# Designing a nanobody against a bacterial (R)-specific enoyl-CoA hydratase

A glutamate in a loop of this hydratase sits at the centre of our site, with arginines from the starting nanobody reaching toward it.

Target sequence: MPFQNILGKSIDELSVGERAYFAKTISETDICQFASVTCDFNPAHVNEAYASNTFFKQRIAHGMLTVSLVSNVLGTQLPGPGTIFVSESVQFLAPVFIQDTIEVVVEVVELDREKNRMKFKAWGVNQNEVKVLTAEGVVMPPKKRRP

Starting nanobody: QVQLVESGGGLVQAGDSLRLSCAASGRTLRLRNIGWFRQALGKEREFVAVIRNIGDRTYYTDSVKGRFTISRDNAKNTVYLQMNSLKPEDTAVYYCARVFIIIKEGGEIEFDEEYWGQGTQVTVSS

Co-folded model of the target and the binder:
């Protein structure tokens, strides 16, 4: 079976309180690419003249772009490849501007070995240590092959 | 992960000074908001001071303004709380923590704290 060696952690390899991190500077290009792939051309994200007259006074990143960084951590680090989302809820706490650097953190909160479920919490902070989002949810870790 | 360790507490008399230290192992504190908090016996933990990573801006609770100074020494990866003119009501366990900013409706700032140390006891006798 190709690619078995890239699978992430099974539930038996996970520990409550375990964390993983990812940081990225959000560029104008990132926002434009996200808009293009999702068809979300809300002028708040792509039209500077419009955005300058909003409460935020400049373009902001899609909230869902920022949330996608949590998905990156879950799918590539903790638990990693083979992980499947079951559910997620998100609170958006502050805008993300072009050139903001966002660090997201994922933490294992609970492990249900019988159902193969990992409950997680996550948050994102910007370069000024301002929280921009919090999230919680459930994923299914990859299963290791049984003999 | 970051481990924060408080030190410098002790028993002193009213009017004395103490300097508390908050040192981190591993990651630098230079890019972090760091706050001091205290908890007196039988009371809720309360905010004392914070130093922000932006321009080393500082904020203090009213009861310590003019007496306490929070500062940062990036070379030693340490945040200090200089406590002057100590009063018996300053008696508490003092904790340092990494502080995140939450901006509330109307621009009000709330602090969210993580990576609490074990604390250091400060006792001020009259």
């Amino acid at each position: 079976m190709p690619f078995q060696n890239i699978l992430g952690k099974s539930i038996d390899e996970l520990s409550v309180g375990e964390r993983a991190y990812f940081a990225k500077t959000i560029s104008e290009t990132d926002i434009c690419q996200f808009a293009s792939v999702t068809c979300d051309f809300n002028p708040a994200h792509v039209n500077e003249a419009y955005a300058s007259n909003t409460f935020f006074k400049q373009r902001i990143a899609h909230g869902m772009l920022t949330v996608s960084l949590v998905s990156n951590v879950l799918g590539t680090q903790l638990p990693g490849p083979g992980t499947i989302f079951v559910s997620e809820s998100v609170q958006f706490l502050a805008p993300v501007f072009i050139q903001d650097t966002i660090e997201v953190v994922v933490e294992v909160v609970e492990l249900d070995r019988e159902k193969n479920r990992m409950k997680f919490k996550a948050w994102g902070v910007n370069q000024n240590e301002v929280k921009v989002l919090t999230a919680e949810g459930v994923v299914m870790p990859p299963k290791k092959r049984r003999p | 992960q970051v481990q924060l360790v408080e030190s410098g507490g002790g028993l002193v008399q009213a009017g004395d000074s103490l300097r508390l230290s908050c040192a981190a192992s591993g990651r630098t504190l230079r890019l972090r908001n760091i706050g001091w908090f205290r908890q007196a016996l039988g009371k809720e933990r309360e905010f004392v001071a914070v130093i922000r990573n932006i321009g080393d801006r500082t904020y203090y609770t009213d009861s310590v303004k003019g007496r306490f100074t929070i500062s940062r020494d990036n070379a030693k990866n340490t945040v200090y709380l200089q406590m002057n003119s100590l009063k018996p009501e300053d008696t508490a366990v003092y904790y340092c923590a990494r502080v995140f900013i939450i901006i509330k409706e109307g621009g009000e700032i709330e602090f969210d704290e993580e990576y609490w140390g074990q604390g250091t006891q400060v006792t001020v006798s009259s």

That glutamate is the target's E129. Its loop runs from Q127 to K131, beside strands bearing R19, Y21, E103, W123 and V125. The binder approaches with its loops CDR1, CDR2 and CDR3. Numbering is sequential along each chain, not by an antibody scheme.

All structures and binding outcomes here are computed, not measured. Each mutant is made from, and compared with, the best design so far, the working design.

## Mutant 1: I54V/E114D

The binder's I54 (CDR2) rests on target N128, while its E114 (CDR3) forms a salt bridge with R19 and touches W123. Does binding survive I54V/E114D intact?

Result: Yes, and it is predicted to improve. V54 still meets N128, and D114 keeps the salt bridge without touching W123. Shorter side chains may hold these partners with less flexibility to lose, though we cannot credit either alone. This becomes the working design.

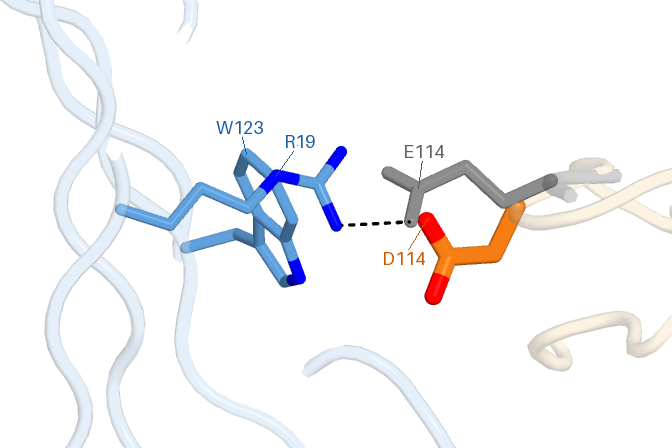
E114D near target R19 and W123, with the old side chain gray, the new one orange and target residues blue. Dashes in these pictures mark polar contacts in a single prediction; the text counts only contacts that most of the models share.

## Mutant 2: R98S/D112V

In CDR3, R98 forms a salt bridge with target E129, and D112 with target K131. Does R98S/D112V hurt binding?

Result: Yes, badly, in the prediction, and no reliable pose emerges. Serine and valine are uncharged, so losing these ion pairs is the likely cause. We keep the working design.

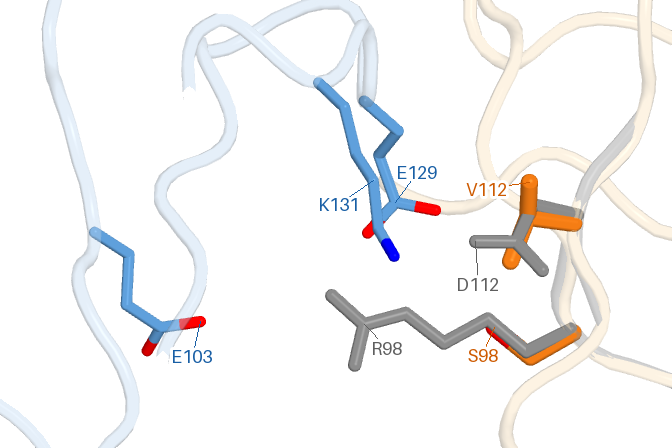
R98S/D112V laid onto the earlier pose, with target E103, E129 and K131.

## Mutant 3: I101E/I102W

CDR3's I101 makes backbone-to-backbone hydrogen bonds with target E129 and K131 and lies against V130. I102 leans on K131. How does I101E/I102W affect recognition?

Result: Predicted recognition suffers greatly, leaving the binder's placement uncertain. A charge beside V130 or a bulky ring beside K131 could disturb the backbone pairing. Neither substitution stays.

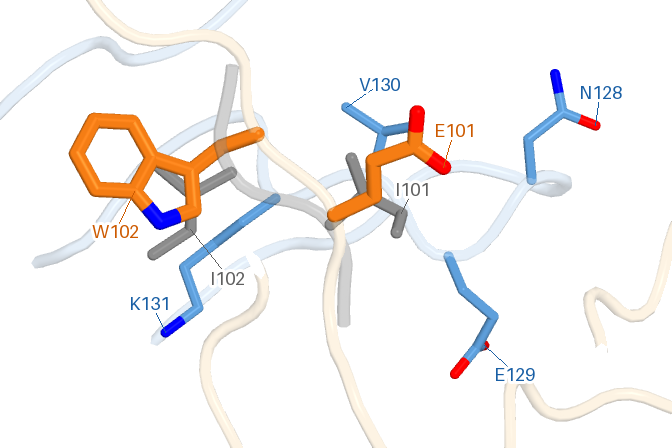
I101E/I102W beside target N128, E129, V130 and K131.

## Mutant 4: R32G/V99I

R32 (CDR1) lies against target E129 in a salt bridge, and V99 (CDR3) only grazes it. Would R32G/V99I bind more weakly than the working design, or more strongly?

Result: Far more weakly, the model suggests, with no dependable pose. Glycine may loosen CDR1, or isoleucine may crowd the base of CDR3. We set the pair aside.

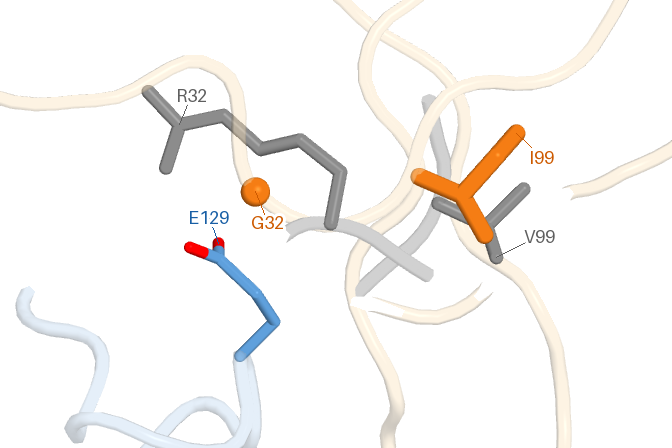
R32G/V99I near target E129.

## Mutant 5: R32S/F100Y

Again we replace R32, the partner of target E129, now with F100 (CDR3), whose ring lies across W123, V125, E129 and K131. Does R32S/F100Y bring about stronger binding?

Result: No, predicted binding roughly matches the working design, which stays. Y100 keeps the ring's contacts. S32 hardly reaches E129, but the binder's R27 picks up a salt bridge there, perhaps compensating. R32 itself appears dispensable.

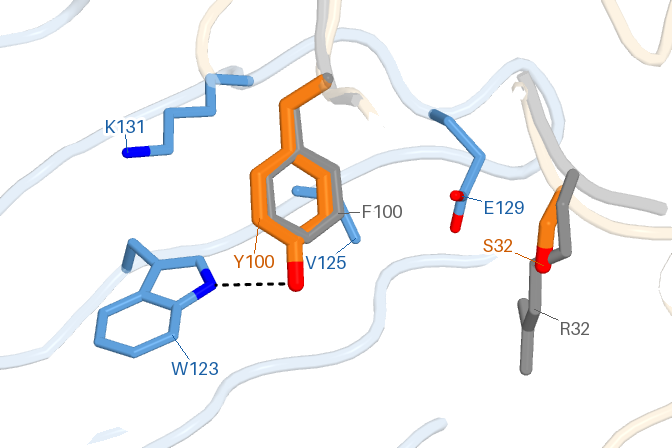
R32S/F100Y with target W123, V125, E129 and K131.

## Mutant 6: N33K/F100T

N33 (CDR1) hydrogen-bonds to the backbone of target N128 and, through its own backbone, to E129. F100 covers the patch around V125. How does N33K/F100T bind by comparison?

Result: It is predicted to bind much more weakly and has no convincing pose. Threonine cannot cover what a ring covers, and lysine may be too long for asparagine's place. We discard both.

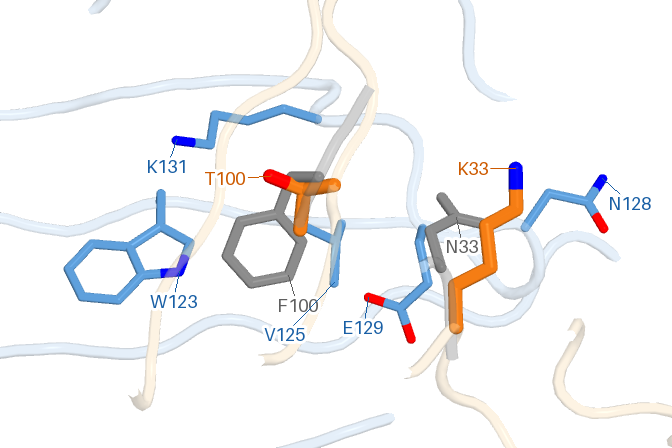
N33K/F100T with target W123, V125, N128, E129 and K131.

## Mutant 7: L31R/I102E

L31 (CDR1) brushes target E129, and I102 (CDR3) rests on K131. Does binding survive L31R/I102E intact?

Result: No, predicted binding drops sharply and the pose becomes unreliable, so we keep neither. Each new charge seems to complement its target neighbour, but proximity does not guarantee a salt bridge. The leucine and isoleucine may instead be needed for packing or loop shape.

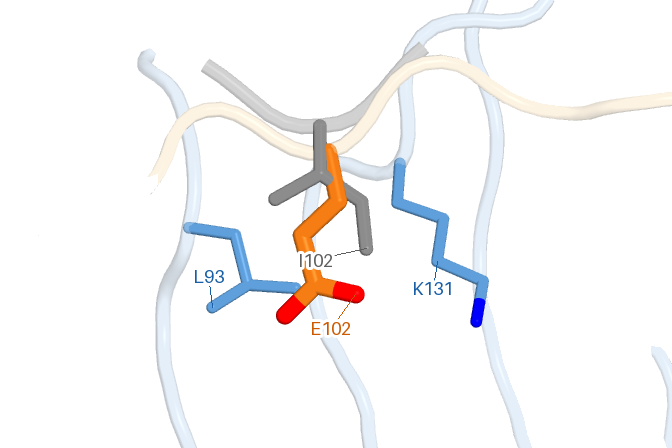
I102E near target L93 and K131.

## Mutant 8: I102L/D114R

In CDR3, I102 contacts target K131, and D114 pairs with target R19. Does I102L/D114R hurt binding?

Result: Yes, the computed loss is large, with no trustworthy pose. Arginine facing R19 would turn attraction into repulsion, a likelier cause than the modest change to leucine, though the two are not separated. The working design stands.

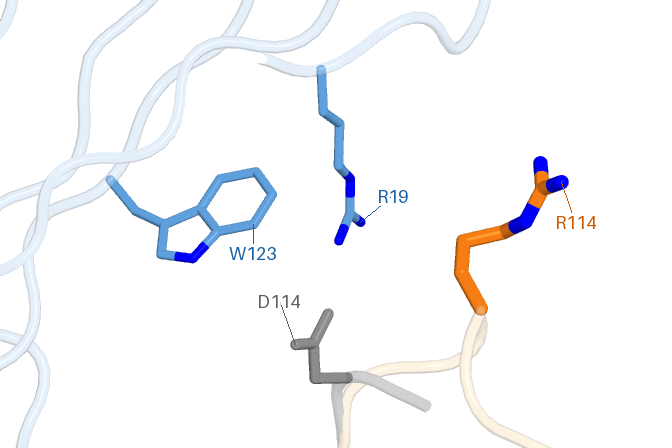
D114R laid onto the earlier pose, with target R19 and W123.

## Mutant 9: R32L/I103E

The binder's R32 (CDR1) bridges to target E129, and its I103 (CDR3) sits against V130. What does R32L/I103E do to recognition?

Result: Predicted recognition improves. L32 only skims E129, and the binder's new E103 still rests on V130, presumably through its nonpolar stem. These contacts do not explain the gain, though R32's salt bridge again looks optional. We carry both forward.

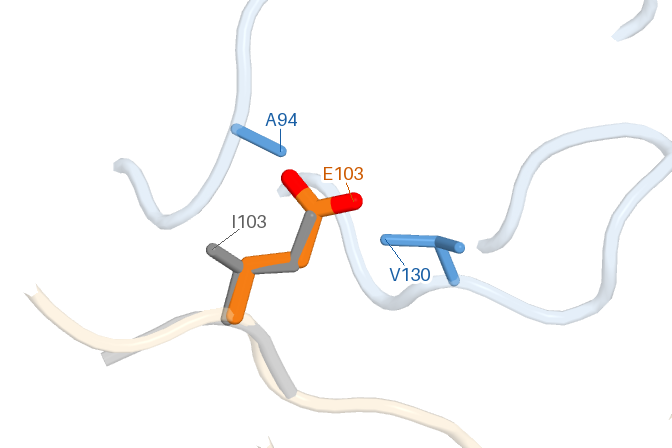
I103E near target A94 and V130.

## Mutant 10: R27K/L32E

In CDR1, R27 now forms a salt bridge with the target's E103, while L32 sits at the fringe of E129. Would R27K/L32E bind more weakly or more strongly?

Result: Much more weakly, by prediction, without a settled pose. Glutamate at 32 may repel E129, and lysine may lack the reach and hydrogen-bonding geometry of arginine. Neither is kept.

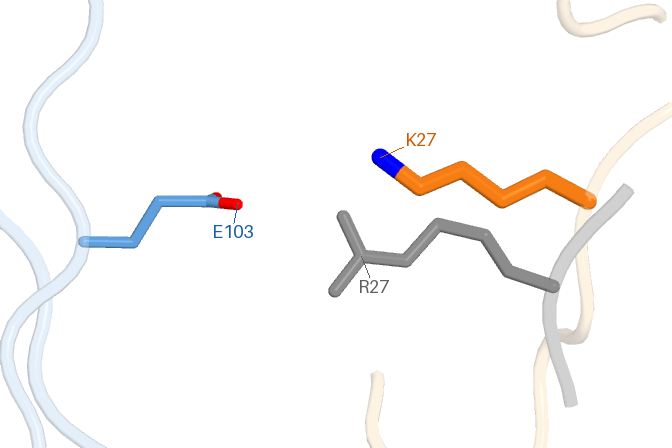
R27K near the target's E103.

## Mutant 11: N33K/V54K

N33 (CDR1) hydrogen-bonds to the backbone of target N128 and touches E129. V54 (CDR2) lies against N128. Does N33K/V54K bring about stronger binding?

Result: No, modelled binding weakens greatly, and no clear pose remains. Long, charged side chains probably fit poorly against this loop. N33K has now appeared in two heavy losses, though never alone. We reject the pair.

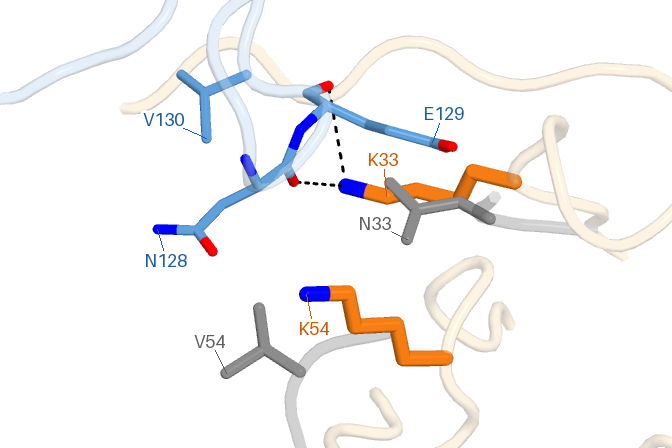
N33K/V54K beside target N128, E129 and V130.

## Mutant 12: D56N/I109F

Neither D56 (CDR2) nor I109 (CDR3) has a lasting contact with the target. How does D56N/I109F bind compared with the working design?

Result: It is predicted to bind more tightly, and we adopt it. The new residues also make no consistent contact. Elsewhere, R52 gains a hydrogen bond to the backbone of target N128, N33 loses its own, and F100 leaves W123. Any benefit is probably indirect, perhaps through loop shape.

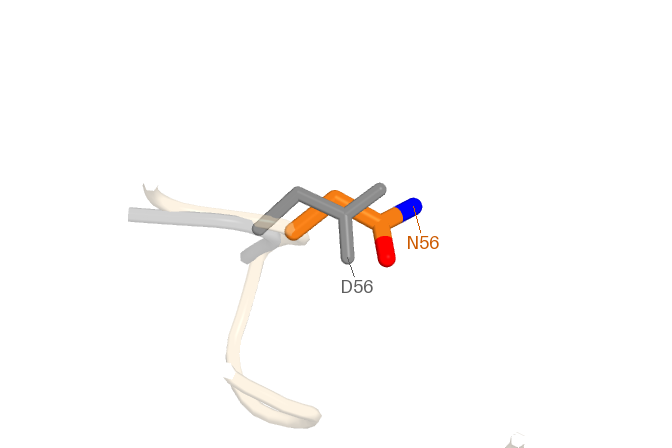
D56N, with no target residue close enough to be drawn.

## Mutant 13: L32H/D114S

L32 (CDR1) makes glancing contact with target E129, and D114 (CDR3) pairs with R19. Does binding survive L32H/D114S intact?

Result: No, it is predicted to weaken greatly. H32 packs against E129 and hydrogen-bonds to it, and N33 regains its bond to N128 while losing its packing on E129. S114 offers R19 only a hydrogen bond, and the binder's Q1 loses target Y21 and E103. The losses on the strands may outweigh the gains at the loop. We keep the working design.

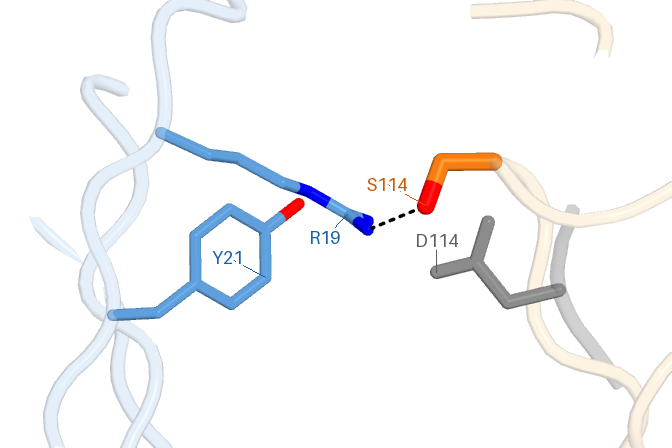
D114S near target R19 and Y21, with the old binder laid onto the new pose.

## Mutant 14: R52S/V99Y

R52 (CDR2) hydrogen-bonds to the backbone of target N128, and V99 (CDR3) scarcely touches E129. Does R52S/V99Y hurt binding?

Result: Yes, severely in the model, which cannot place the binder with confidence. Serine is probably too short to reach N128, and tyrosine may crowd position 99, as isoleucine may have done. Both are dropped.

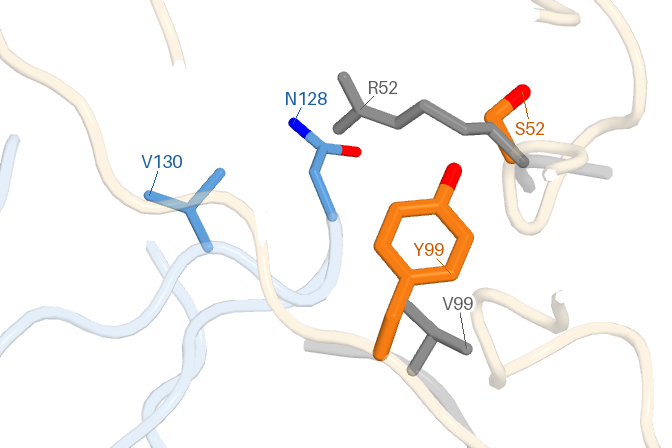
R52S/V99Y near target N128 and V130.

## Mutant 15: L31F/N53H

L31 (CDR1) lightly touches target Q127 and E129. N53 (CDR2) hydrogen-bonds to the backbone of Q127 and rests on N128. How does L31F/N53H affect recognition?

Result: Predicted recognition suffers. Both new residues keep the old contacts, and N33 gains a backbone hydrogen bond to E129, but R52 loses its bond to N128. The rings may nudge the loops out of position. The working design remains.

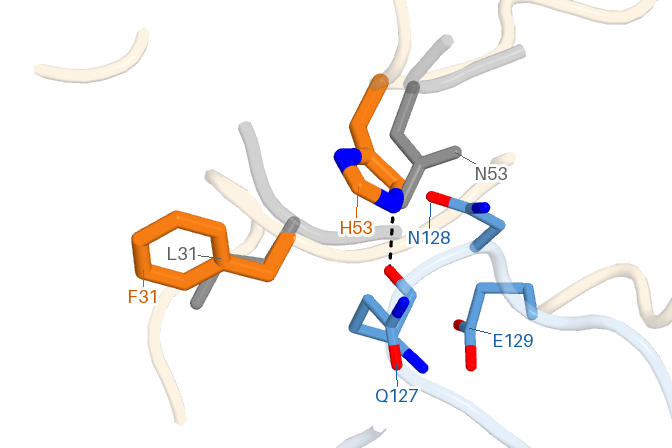
L31F/N53H with target Q127, N128 and E129.

## Mutant 16: R27S/D114R

R27 (CDR1) forms a salt bridge with the target's E103, and D114 (CDR3) with its R19. Would R27S/D114R bind more weakly or more strongly?

Result: Far more weakly, we expect, and the pose is uncertain. One ion pair is removed and the other becomes a meeting of like charges, which probably unseats the binder from the strands. We keep neither.

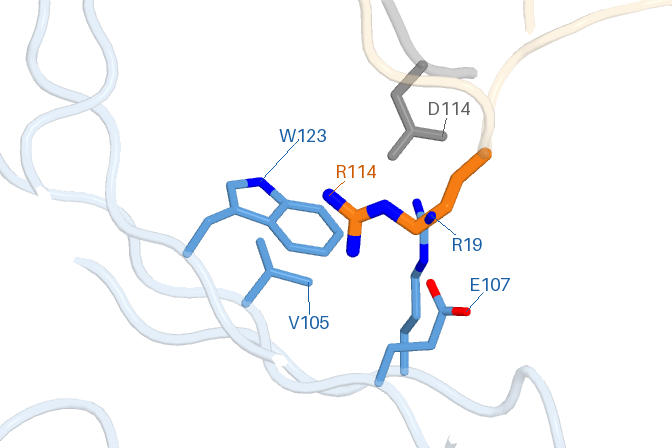
D114R laid onto the earlier pose, with target R19, V105, E107 and W123.

## Mutant 17: N33Y/I101M

N33 (CDR1) sits against target E129. I101 (CDR3) pairs its backbone with E129 and K131 and touches V130. Does N33Y/I101M bring about stronger binding?

Result: No, predicted binding falls steeply, with no credible pose. Tyrosine may be too large at 33, and flexible methionine may support the backbone pairing less well than branched isoleucine. The working design is unchanged.

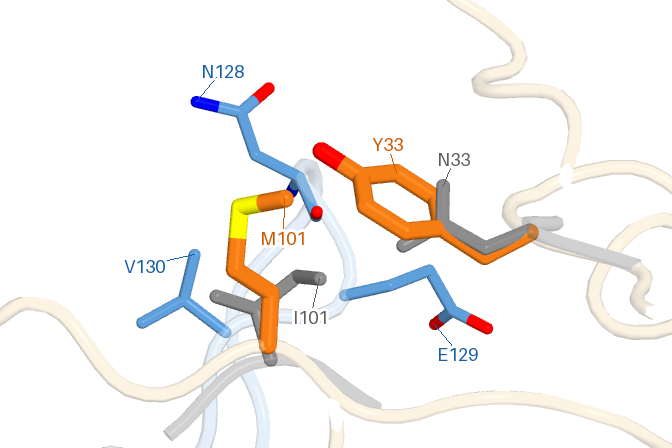
N33Y/I101M laid onto the earlier pose, with target N128, E129 and V130.

## What this target wants

The best design is mutant 12, carrying R32L/I54V/D56N/I103E/I109F/E114D. Its modelled interface is confident, and its predicted binding is far better than the start's.

Final sequence: QVQLVESGGGLVQAGDSLRLSCAASGRTLRLLNIGWFRQALGKEREFVAVIRNVGNRTYYTDSVKGRFTISRDNAKNTVYLQMNSLKPEDTAVYYCARVFIIEKEGGEFEFDEDYWGQGTQVTVSS

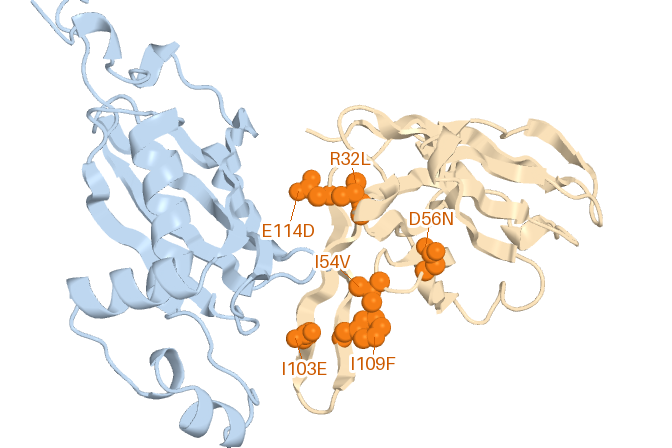
The final complex, with the target pale blue, the binder pale orange and side chains that differ from the start as orange spheres.

Because every substitution came with a partner, lessons about single positions are inferences. The predictions favor a CDR3 that pairs its backbone with the target's E129–K131 stretch, with isoleucines at binder positions 101 and 102 against V130 and K131. They favor an aromatic ring at 100, over target V125.

Around this core they favor matched charges: the binder's R98 with target E103 and E129, R27 with target E103, D112 with K131, and D114 with R19. The binder's Q1 adds contacts with target Y21 and E103. Along target Q127 and N128, they favor the backbone hydrogen bonds from R52 and N53, with compact N33 and V54 packed against the loop.

Binder position 32 can do without its charge, and 103 accepts glutamate. The predictions argue against removing or reversing the charge at 114, stripping the CDR3 salt bridges, enlarging 33 or 99, and putting charges at 101 or 102.